The starting design is a nanobody of 124 residues, modelled against an mRNA interferase from Protofrankia, or possibly one domain of that protein.

Target sequence: MTPGEVLLVDLDPVAGNEQGGLRPVVVISNTGYDQLVAGRLLVVCPITSRDRALAHHVPVTRAPTHRLNRPSWVMCEQPRTISSRRVSRRLGTLAPTDIDQVAVVVRRLLHHE

Starting nanobody: QVQLQESGGGLVQAGGSLRLSCATSTHISSGYAMAWFRQAPGKEREFVAVLILAGGDTDYANSVKNRFTISRDNAKNTVYLQMNSLKPEDTAVYYCAAWSPFRVLFSGNNNVNWGQGTQVTVSS

Here is the predicted structure of the unmutated complex.
């Protein structure tokens, strides 16, 4: 998987529950990381439908390349590693400008510029 | 820099079992992943198993699934690889690895901490 892919994943702890635990996320891990872990791990940011007006919540632009049906924001402050087995469905890919913005914000939060 | 030391390798008959250990020099943050890789003669190093310390998720290469189990004792700085139903094609040097996914993602794969390896030989 490549950066900017939108996935529906089960984020419930330990067990992959089929009930109500499915959440949209965006992939931020790159091809080099994917090759290292043989596609078994992803680094993702959660997507929320709640506008909290936070600078590190990147708004998702509507685009034909993804199927986020509600106003959505990427929570760049909450990156996490998940098993690729938690992926239920692919929802497409963010617009290129949104992919770039997510990358910029995540790097700023993790690197201390 | 975390230092890793593998142990438990050796010679075993096909169908047998072996348990590898990977001791870490310091406590490993729950933000880390820990994994086993292996390299057979003339082949590239390949992924075997991974443990995400936060939450305890594991995953395996298809060739070892249901035969190998990665685990960790929460009270110890040690990760294990239990290898059951061993086959001659499992013969390799086994490497323990540990990394912060964020550091590897943003600063490159040279931020993986590797052990020196332990030889496993499975005779037919």
């Amino acid at each position: 998987m490549t950066p900017g892919e939108v996935l529906l994943v089960d984020l419930d702890p330990v067990a992959g529950n089929e009930q109500g635990g499915l959440r949209p996320v965006v992939v931020i891990s790159n091809t080099g990381y994917d090759q290292l872990v043989a596609g078994r791990l992803l680094v993702v940011c959660p997507i929320t439908s709640r506008d909290r007006a936070l600078a590190h919540h990147v708004p998702v632009t509507r685009a034909p390349t993804h199927r986020l049906n509600r106003p959505s924001w990427v929570m760049c402050e909450q990156p996490r590693t998940i098993s690729s087995r938690r992926v239920s469905r692919r929802l497409g890919t963010l617009a290129p400008t949104d992919i770039d913005q997510v990358a910029v914000v995540v790097r700023r939060l993790l690197h201390h510029e | 820099q975390v230092q890793l030391q593998e142990s438990g390798g050796g010679l075993v008959q096909a169908g047998g079992s072996l348990r590898l250990s990977c001791a870490t020099s310091t406590h490993i943050s729950s933000g880390y992943a820990m994994a086993w890789f292996r390299q057979a003669p003339g082949k590239e190093r390949e992924f075997v198993a991974v443990l995400i310390l936060a939450g305890g998720d594991t995953d395996y290469a298809n060739s070892v699934k249901n035969r190998f189990t990665i685990s960790r004792d929460n009270a110890k700085n040690t990760v294990y690889l239990q290898m059951n139903s061993l086959k001659p094609e499992d013969t390799a040097v086994y490497y323990c690895a540990a990394w912060s996914p964020f550091r590897v993602l943003f600063s490159g794969n040279n931020n993986v901490n590797w052990g020196q390896g332990t030889q496993v030989t499975v005779s037919s």

Structures and outcomes alike are computed, so every verdict on binding is a prediction from a modelled interface. Numbering runs sequentially along each chain, without an antibody scheme, and residues are the binder's unless marked as the target's.

CDR3 covers a largely hydrophobic surface. Trp99, Pro101 and Val104 gather around target Tyr33, while Phe102 and Leu105 meet at target Val43, and Phe106 lies along the target helix that runs through Val106 to His111. In CDR2, Val50 and Ile52 cover target Leu41, and Asp57 and Asp59 pair with target arginines. The starting design is the current lead until a variant beats it.

If Ser107→Arg, Asn109→Phe and Val112→Ile are made, would you call the result a stronger or weaker binder? Neither: it is predicted to be comparable, so the current lead stays. Phe109 settles against target Gly32 and Tyr33, where asparagine hardly reached the surface. Ile112 touches target Leu36 as valine did, and Arg107 only grazes the target. The added contact brings no evident net gain.

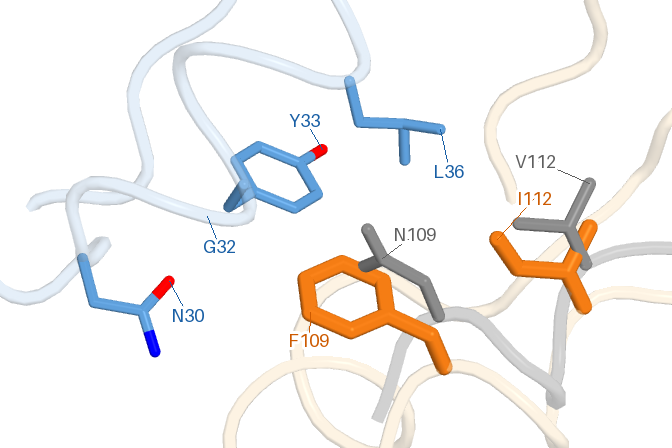
Asn109→Phe and Val112→Ile near target Gly32, Tyr33 and Leu36, with old side chains gray, new ones orange and target residues blue. Dashes in these pictures mark polar contacts in a single prediction; the text follows the consensus of the predictions, so the two can differ.

What is the expected effect of Thr58→Lys, Asp59→Ser and Val112→Ile? Binding is expected to diminish, and the edits are dropped. Ser59 hydrogen-bonds to target Arg40 but cannot reproduce the aspartate's salt bridges to target Arg40 and Arg85. Position 58 loses its backbone hydrogen bond to that same Arg85, and the pose shifts, although Ile112 still meets target Leu36. Loosening both neighbouring links at once may be the cost.

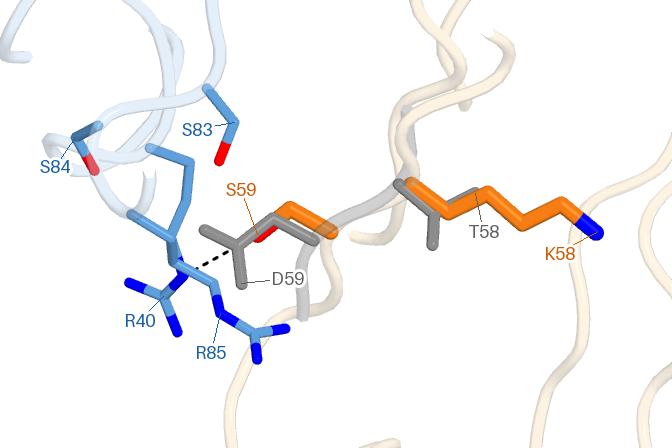
Asp59→Ser and Thr58→Lys beside target Arg40 and Arg85.

Do Ala33→Pro, Ile52→Pro and Asp57→Glu do anything to binding? Yes, they are predicted to weaken it greatly, and no reliable pose emerges. Ile52 was covering target Leu41, Thr81 and Ile82, while Ala33 only brushed the leucine. Glutamate keeps the charge that paired with target Arg86, so the backbone constraints of two prolines are the likelier suspects.

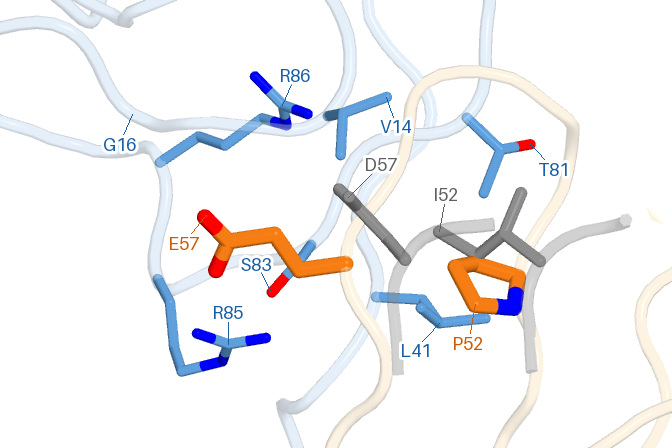
Ile52→Pro and Asp57→Glu laid onto the earlier pose, near target Leu41, Thr81 and Arg86.

With Trp99→Val, Phe102→Thr and Phe106→Leu, is the binder stronger or weaker? Far weaker by prediction, with no convincing placement on the target. Three aromatic rings go together: Trp99 hydrogen-bonded to target Tyr33 and covered target Leu36 and Val37, and both phenylalanines met target Leu110. Smaller side chains probably leave too much of this surface bare, though no single loss can be blamed.

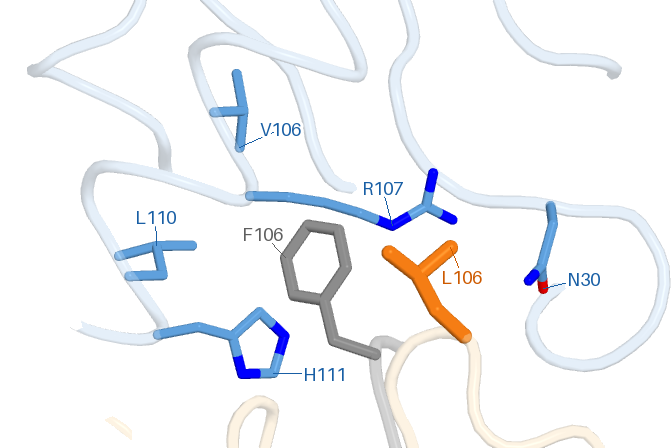
Phe106→Leu laid onto the earlier pose, beside target Val106, Arg107, Leu110 and His111.

In brief, what should we expect of Pro101→Lys, Phe102→Leu and Leu105→Tyr? Much poorer predicted binding, without a trustworthy pose. Leucine keeps position 102 hydrophobic, but lysine brings a flexible, charged chain to where proline sat against target Tyr33 and Thr81. Tyrosine may also be too bulky for the leucine's place by target Ile28 and Val43.

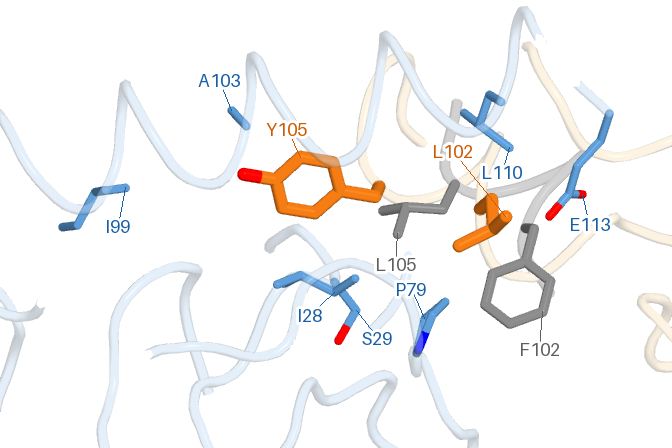
Leu105→Tyr and Phe102→Leu with target Ile28, Pro79 and Leu110.

Does binding change with Pro101→Val, Leu105→Gly and Phe106→Leu? Yes, it is computed to fall sharply, and the docking becomes uncertain. Glycine removes the side chain that reached target Ile28 and Val43, and leucine offers the target helix less surface than a ring. Trading proline away while adding glycine could also leave CDR3 too flexible.

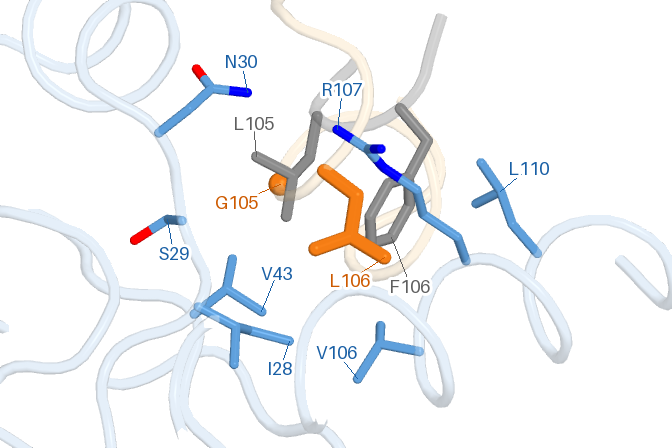
Leu105→Gly and Phe106→Leu near target Ile28, Val43 and Leu110.

Suppose we make Ile52→Ala, Asp59→Tyr and Leu105→Ser: stronger or weaker? Much weaker, the prediction says, and it cannot place the nanobody with confidence. Alanine and serine cut back the side chains that covered target Leu41 and Val43, respectively, while tyrosine removes a charge facing target Arg40 and Arg85. Both binding loops plausibly lose their grip together.

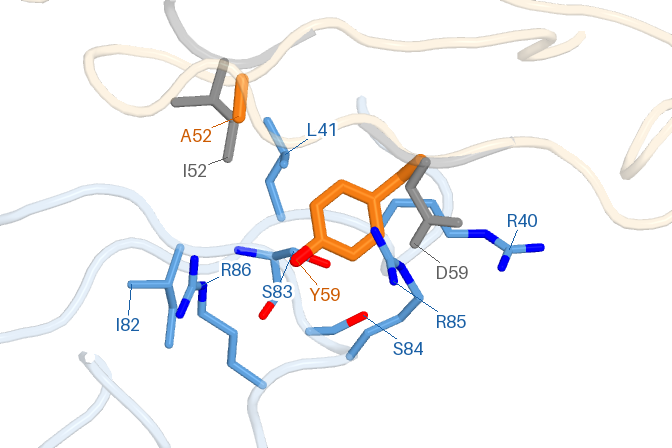
Asp59→Tyr and Ile52→Ala laid onto the earlier pose, by target Arg40, Leu41 and Arg85.

What effect would you expect from Asp57→Ser, Leu105→Pro and Asn111→Pro? A large drop in modelled binding, with no dependable pose. Serine cannot keep the salt bridge to target Arg86, and proline lacks leucine's reach toward target Val43. Asn111 had no lasting target contact, but a proline there could still distort CDR3.

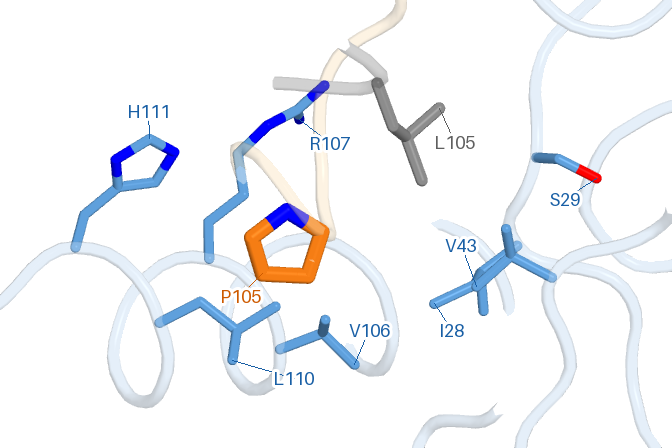
Leu105→Pro laid onto the earlier pose, near target Ile28, Ser29 and Val43.

Do Ile52→Ala, Thr58→Val and Leu105→Phe matter to binding? Yes, they are predicted to weaken it severely, leaving the pose unresolved. Thr58 bonded to target Arg85 through its backbone, which valine could in principle preserve. Lost coverage of target Leu41, or a rigid ring crowding target Ile28 and Val43, seems the more likely explanation.

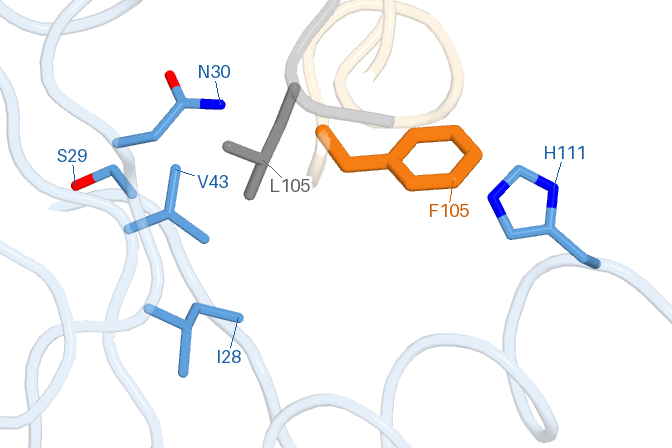
Leu105→Phe laid onto the earlier pose, among target Ile28, Asn30 and Val43.

If Val104→Tyr, Leu105→Tyr and Phe106→Glu are made, which way does binding go? It is predicted to be far weaker. The pose shifts, and Tyr104 spreads from target Tyr33 into the space by target Ile28 and Val43 that Leu105 occupied. Tyr105 moves to target Arg107 and Leu110, while Glu106 holds on to nothing. Val50 also leaves target Leu41, so the tyrosines' new contacts apparently come at the expense of the wider fit.

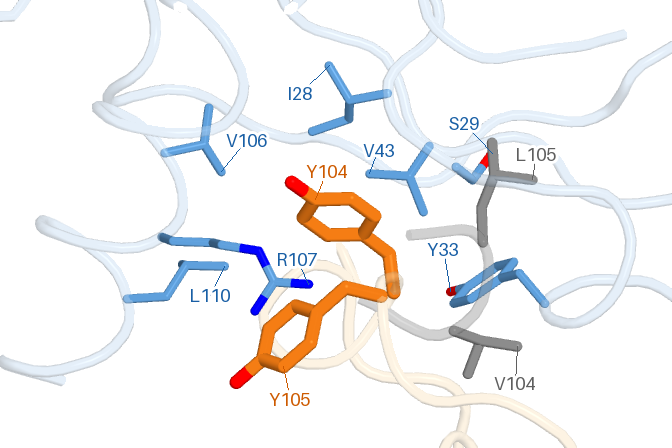
Val104→Tyr and Leu105→Tyr, with the old binder laid onto the new pose, near target Ile28, Tyr33, Val43 and Leu110.

What is the short answer for Asp57→Val, Thr58→Tyr and Pro101→His? Binding is expected to diminish greatly. His101 keeps target Tyr33 and trades target Thr81 for Val43, and the shifted CDR3 gains backbone hydrogen bonds. CDR2, however, gives up the link from position 57 to target Arg86 and those from positions 58 and 59 to target Arg85. That polar attachment seems hard to make up for elsewhere.

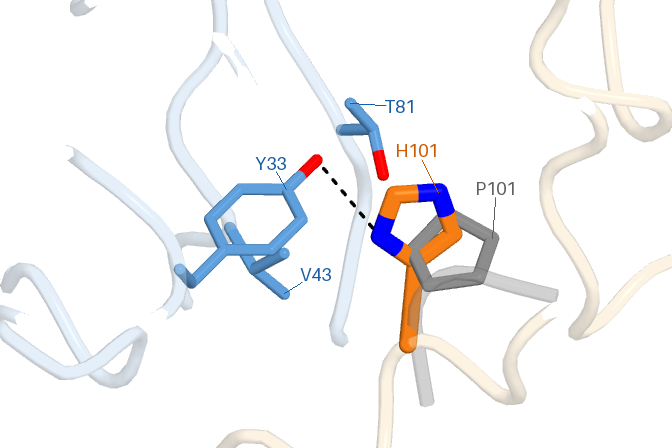
Pro101→His beside target Tyr33, Val43 and Thr81.

Do Val50→Asp, Asp57→Val and Pro101→Ile have any effect? Yes, predicted binding is much weaker, and no credible pose is found. The CDR2 edits put a charge against hydrophobic target Leu41 and a hydrocarbon beside charged target Arg86, both plausible mismatches. Isoleucine also gives up the backbone restraint that proline supplied next to target Tyr33.

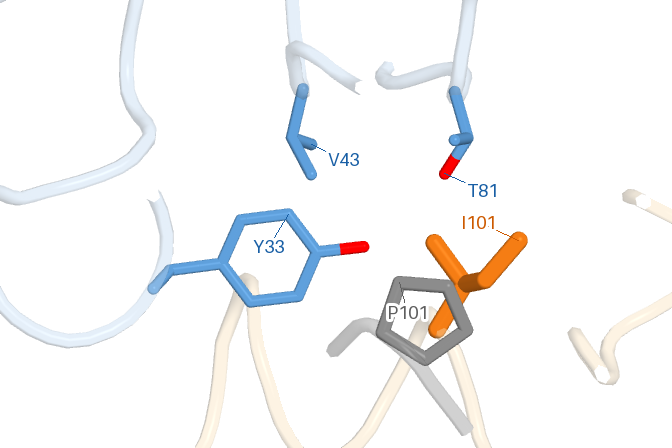
Pro101→Ile laid onto the earlier pose, by target Tyr33, Val43 and Thr81.

With Phe102→Val, Leu105→Ile and Ser107→Arg, would you say stronger or weaker? Stronger, as modelled, and this variant becomes the current lead. Val102 keeps target Pro79 and Leu110 but releases target Val43. Ile105 retains that valine, adds target Tyr33 and makes a backbone hydrogen bond to target Asn30. Phe106 now reaches target Ala103, while Arg107 only skims the helix. Compact, branched side chains may let the loop seat better, though the edits cannot be credited separately.

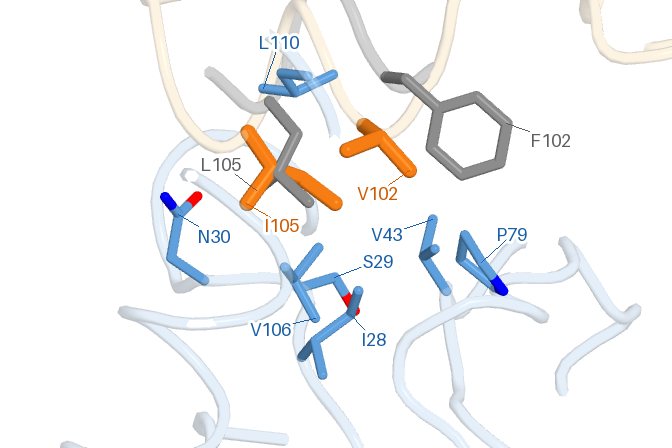
Leu105→Ile and Phe102→Val among target Asn30, Val43, Pro79 and Leu110.

What should Ala33→Val, Met34→Val and Asp59→Thr do to this current lead? They are expected to enhance binding, and all are carried forward into the new current lead. Val33 just brushes target Thr81, and position 34 stays out of contact. Thr59 still rests on target Arg40 but gives up the salt bridge to target Arg85, which Asp57 takes over. One acid can apparently serve here, although the contacts do not clearly explain the gain.

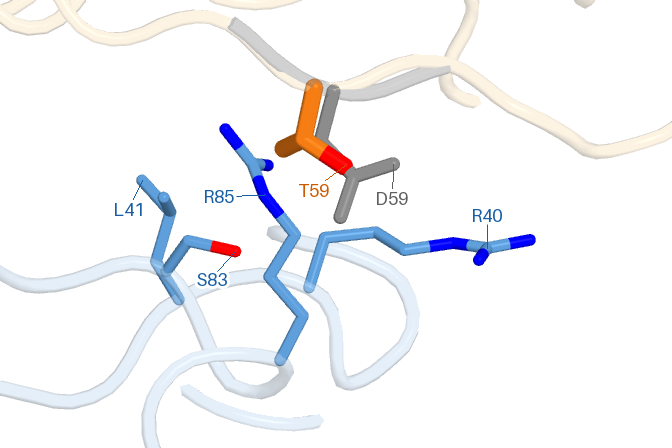
Asp59→Thr beside target Arg40 and Arg85.

Do Val33→Leu, Ile105→Gly and Phe106→Tyr change anything? Yes, they weaken predicted binding greatly, so the current lead stands. Gly105 still bonds through its backbone to target Asn30 but loses the packing on target Ser29, Tyr33 and Val43. Tyr106 hydrogen-bonds to the backbone of target Ala103 while leaving target Val106, and Leu33 makes only glancing contacts. Hydrogen bonds seem a poor substitute for the missing hydrophobic fill.

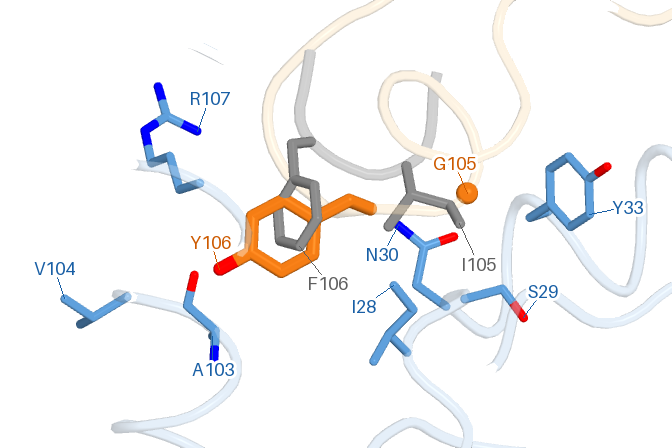
Phe106→Tyr and Ile105→Gly near target Asn30, Tyr33, Ala103 and Arg107.

If we make Thr59→Trp, Pro101→Asn and Val102→Met, is the result stronger or weaker? Far weaker in the model. Asn101 gains hydrogen bonds to target Tyr33 and Thr81, Met102 exchanges target Pro79 for Ile28, and Trp59 stays on target Arg40. Meanwhile Phe47 loses target Val37 and Ala38, and Lys65 comes close to the like-charged target Arg85. These wider disturbances may outweigh the local gains.

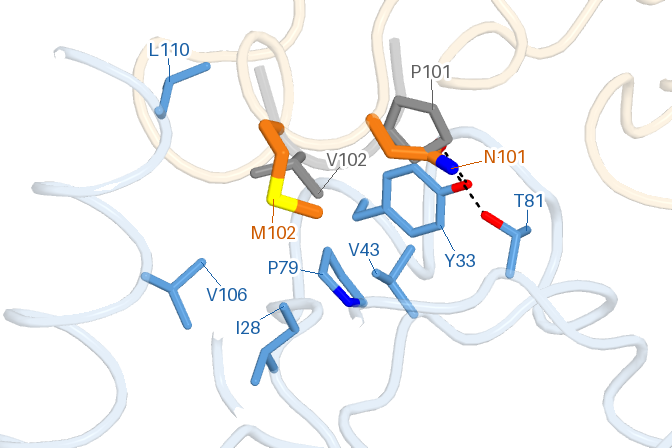
Val102→Met and Pro101→Asn with target Ile28, Tyr33, Pro79 and Thr81.

What is the expected effect of Arg103→Ser, Val104→Arg and Phe106→Tyr? Binding is expected to fall steeply. Position 103 had little contact to lose, but Arg104 lays a charged chain over target Tyr33 and Leu36. Tyr106 stays on the helix without the backbone hydrogen bond to target Arg107. Farther off, Asp57 lets go of target Arg85 and Asn62 loses its hydrogen bond to target Arg40, suggesting that the CDR3 changes unsettle the other side of the interface.

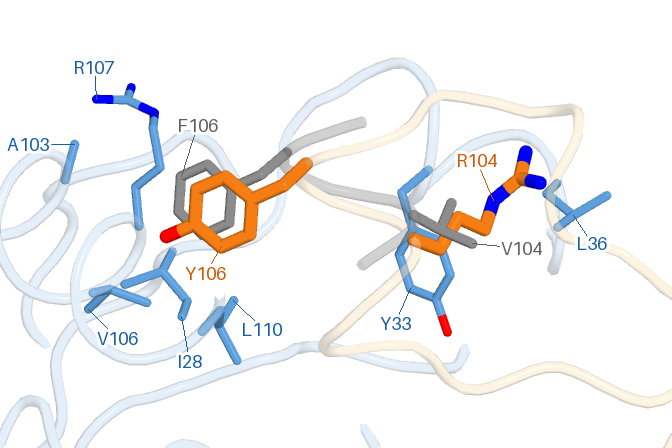
Phe106→Tyr and Val104→Arg near target Tyr33, Leu36 and Arg107.

Do Asp57→Met, Pro101→Phe and Ile105→His affect binding at all? Yes, they are predicted to weaken it greatly, and the pose cannot be trusted. Methionine removes the acid that paired with target Arg85 and Arg86. The two aromatic rings may also fit badly where compact side chains met target Tyr33.

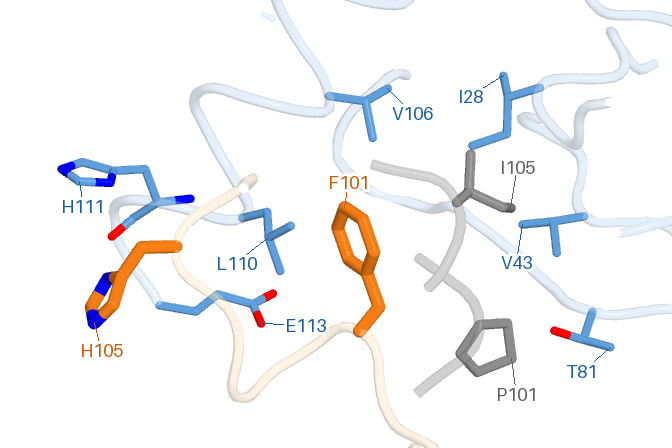
Ile105→His and Pro101→Phe laid onto the earlier pose, near target Ile28, Val43 and Thr81.

The best design overall therefore carries Ala33→Val, Met34→Val, Asp59→Thr, Phe102→Val, Leu105→Ile and Ser107→Arg. It is predicted to bind far better than the starting design, with a confidently modelled interface.

Final nanobody: QVQLQESGGGLVQAGGSLRLSCATSTHISSGYVVAWFRQAPGKEREFVAVLILAGGDTTYANSVKNRFTISRDNAKNTVYLQMNSLKPEDTAVYYCAAWSPVRVIFRGNNNVNWGQGTQVTVSS

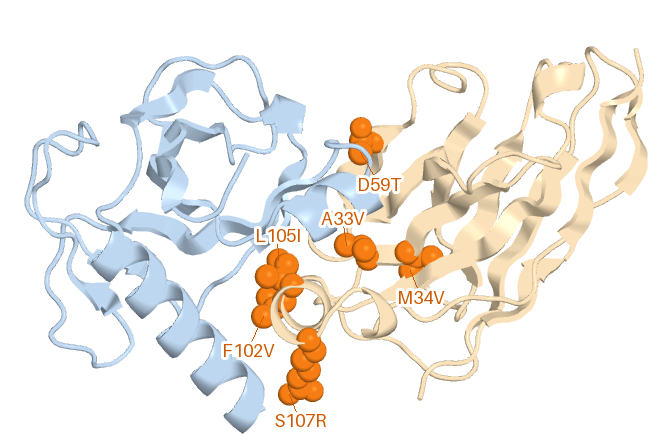
The whole final complex, with the target pale blue, the binder pale orange and side chains that differ from the start as orange spheres.

What does this target want from a binder? Since the edits came in groups, each preference is an inference. The predictions favor a closely fitted, hydrophobic CDR3: Trp99, Pro101 and Val104 around target Tyr33, a branched aliphatic residue such as Ile105 on target Val43, compact Val102 on target Pro79 and Leu110, and Phe106 along the helix. In CDR2 they favor Val50 and Ile52 over target Leu41, Asp57 facing target Arg85 and Arg86, and the Thr58 backbone bond to target Arg85. A modest threonine suffices at position 59 beside target Arg40.

They disfavor aromatic, tiny or proline residues at position 105, replacing Pro101 or Phe106, shrinking Ile52, removing the acid at position 57, and putting charges against the hydrophobic patches. Above all, they favor keeping both loops seated together, since new contacts in CDR3 repeatedly fail to pay when the CDR2 side loosens.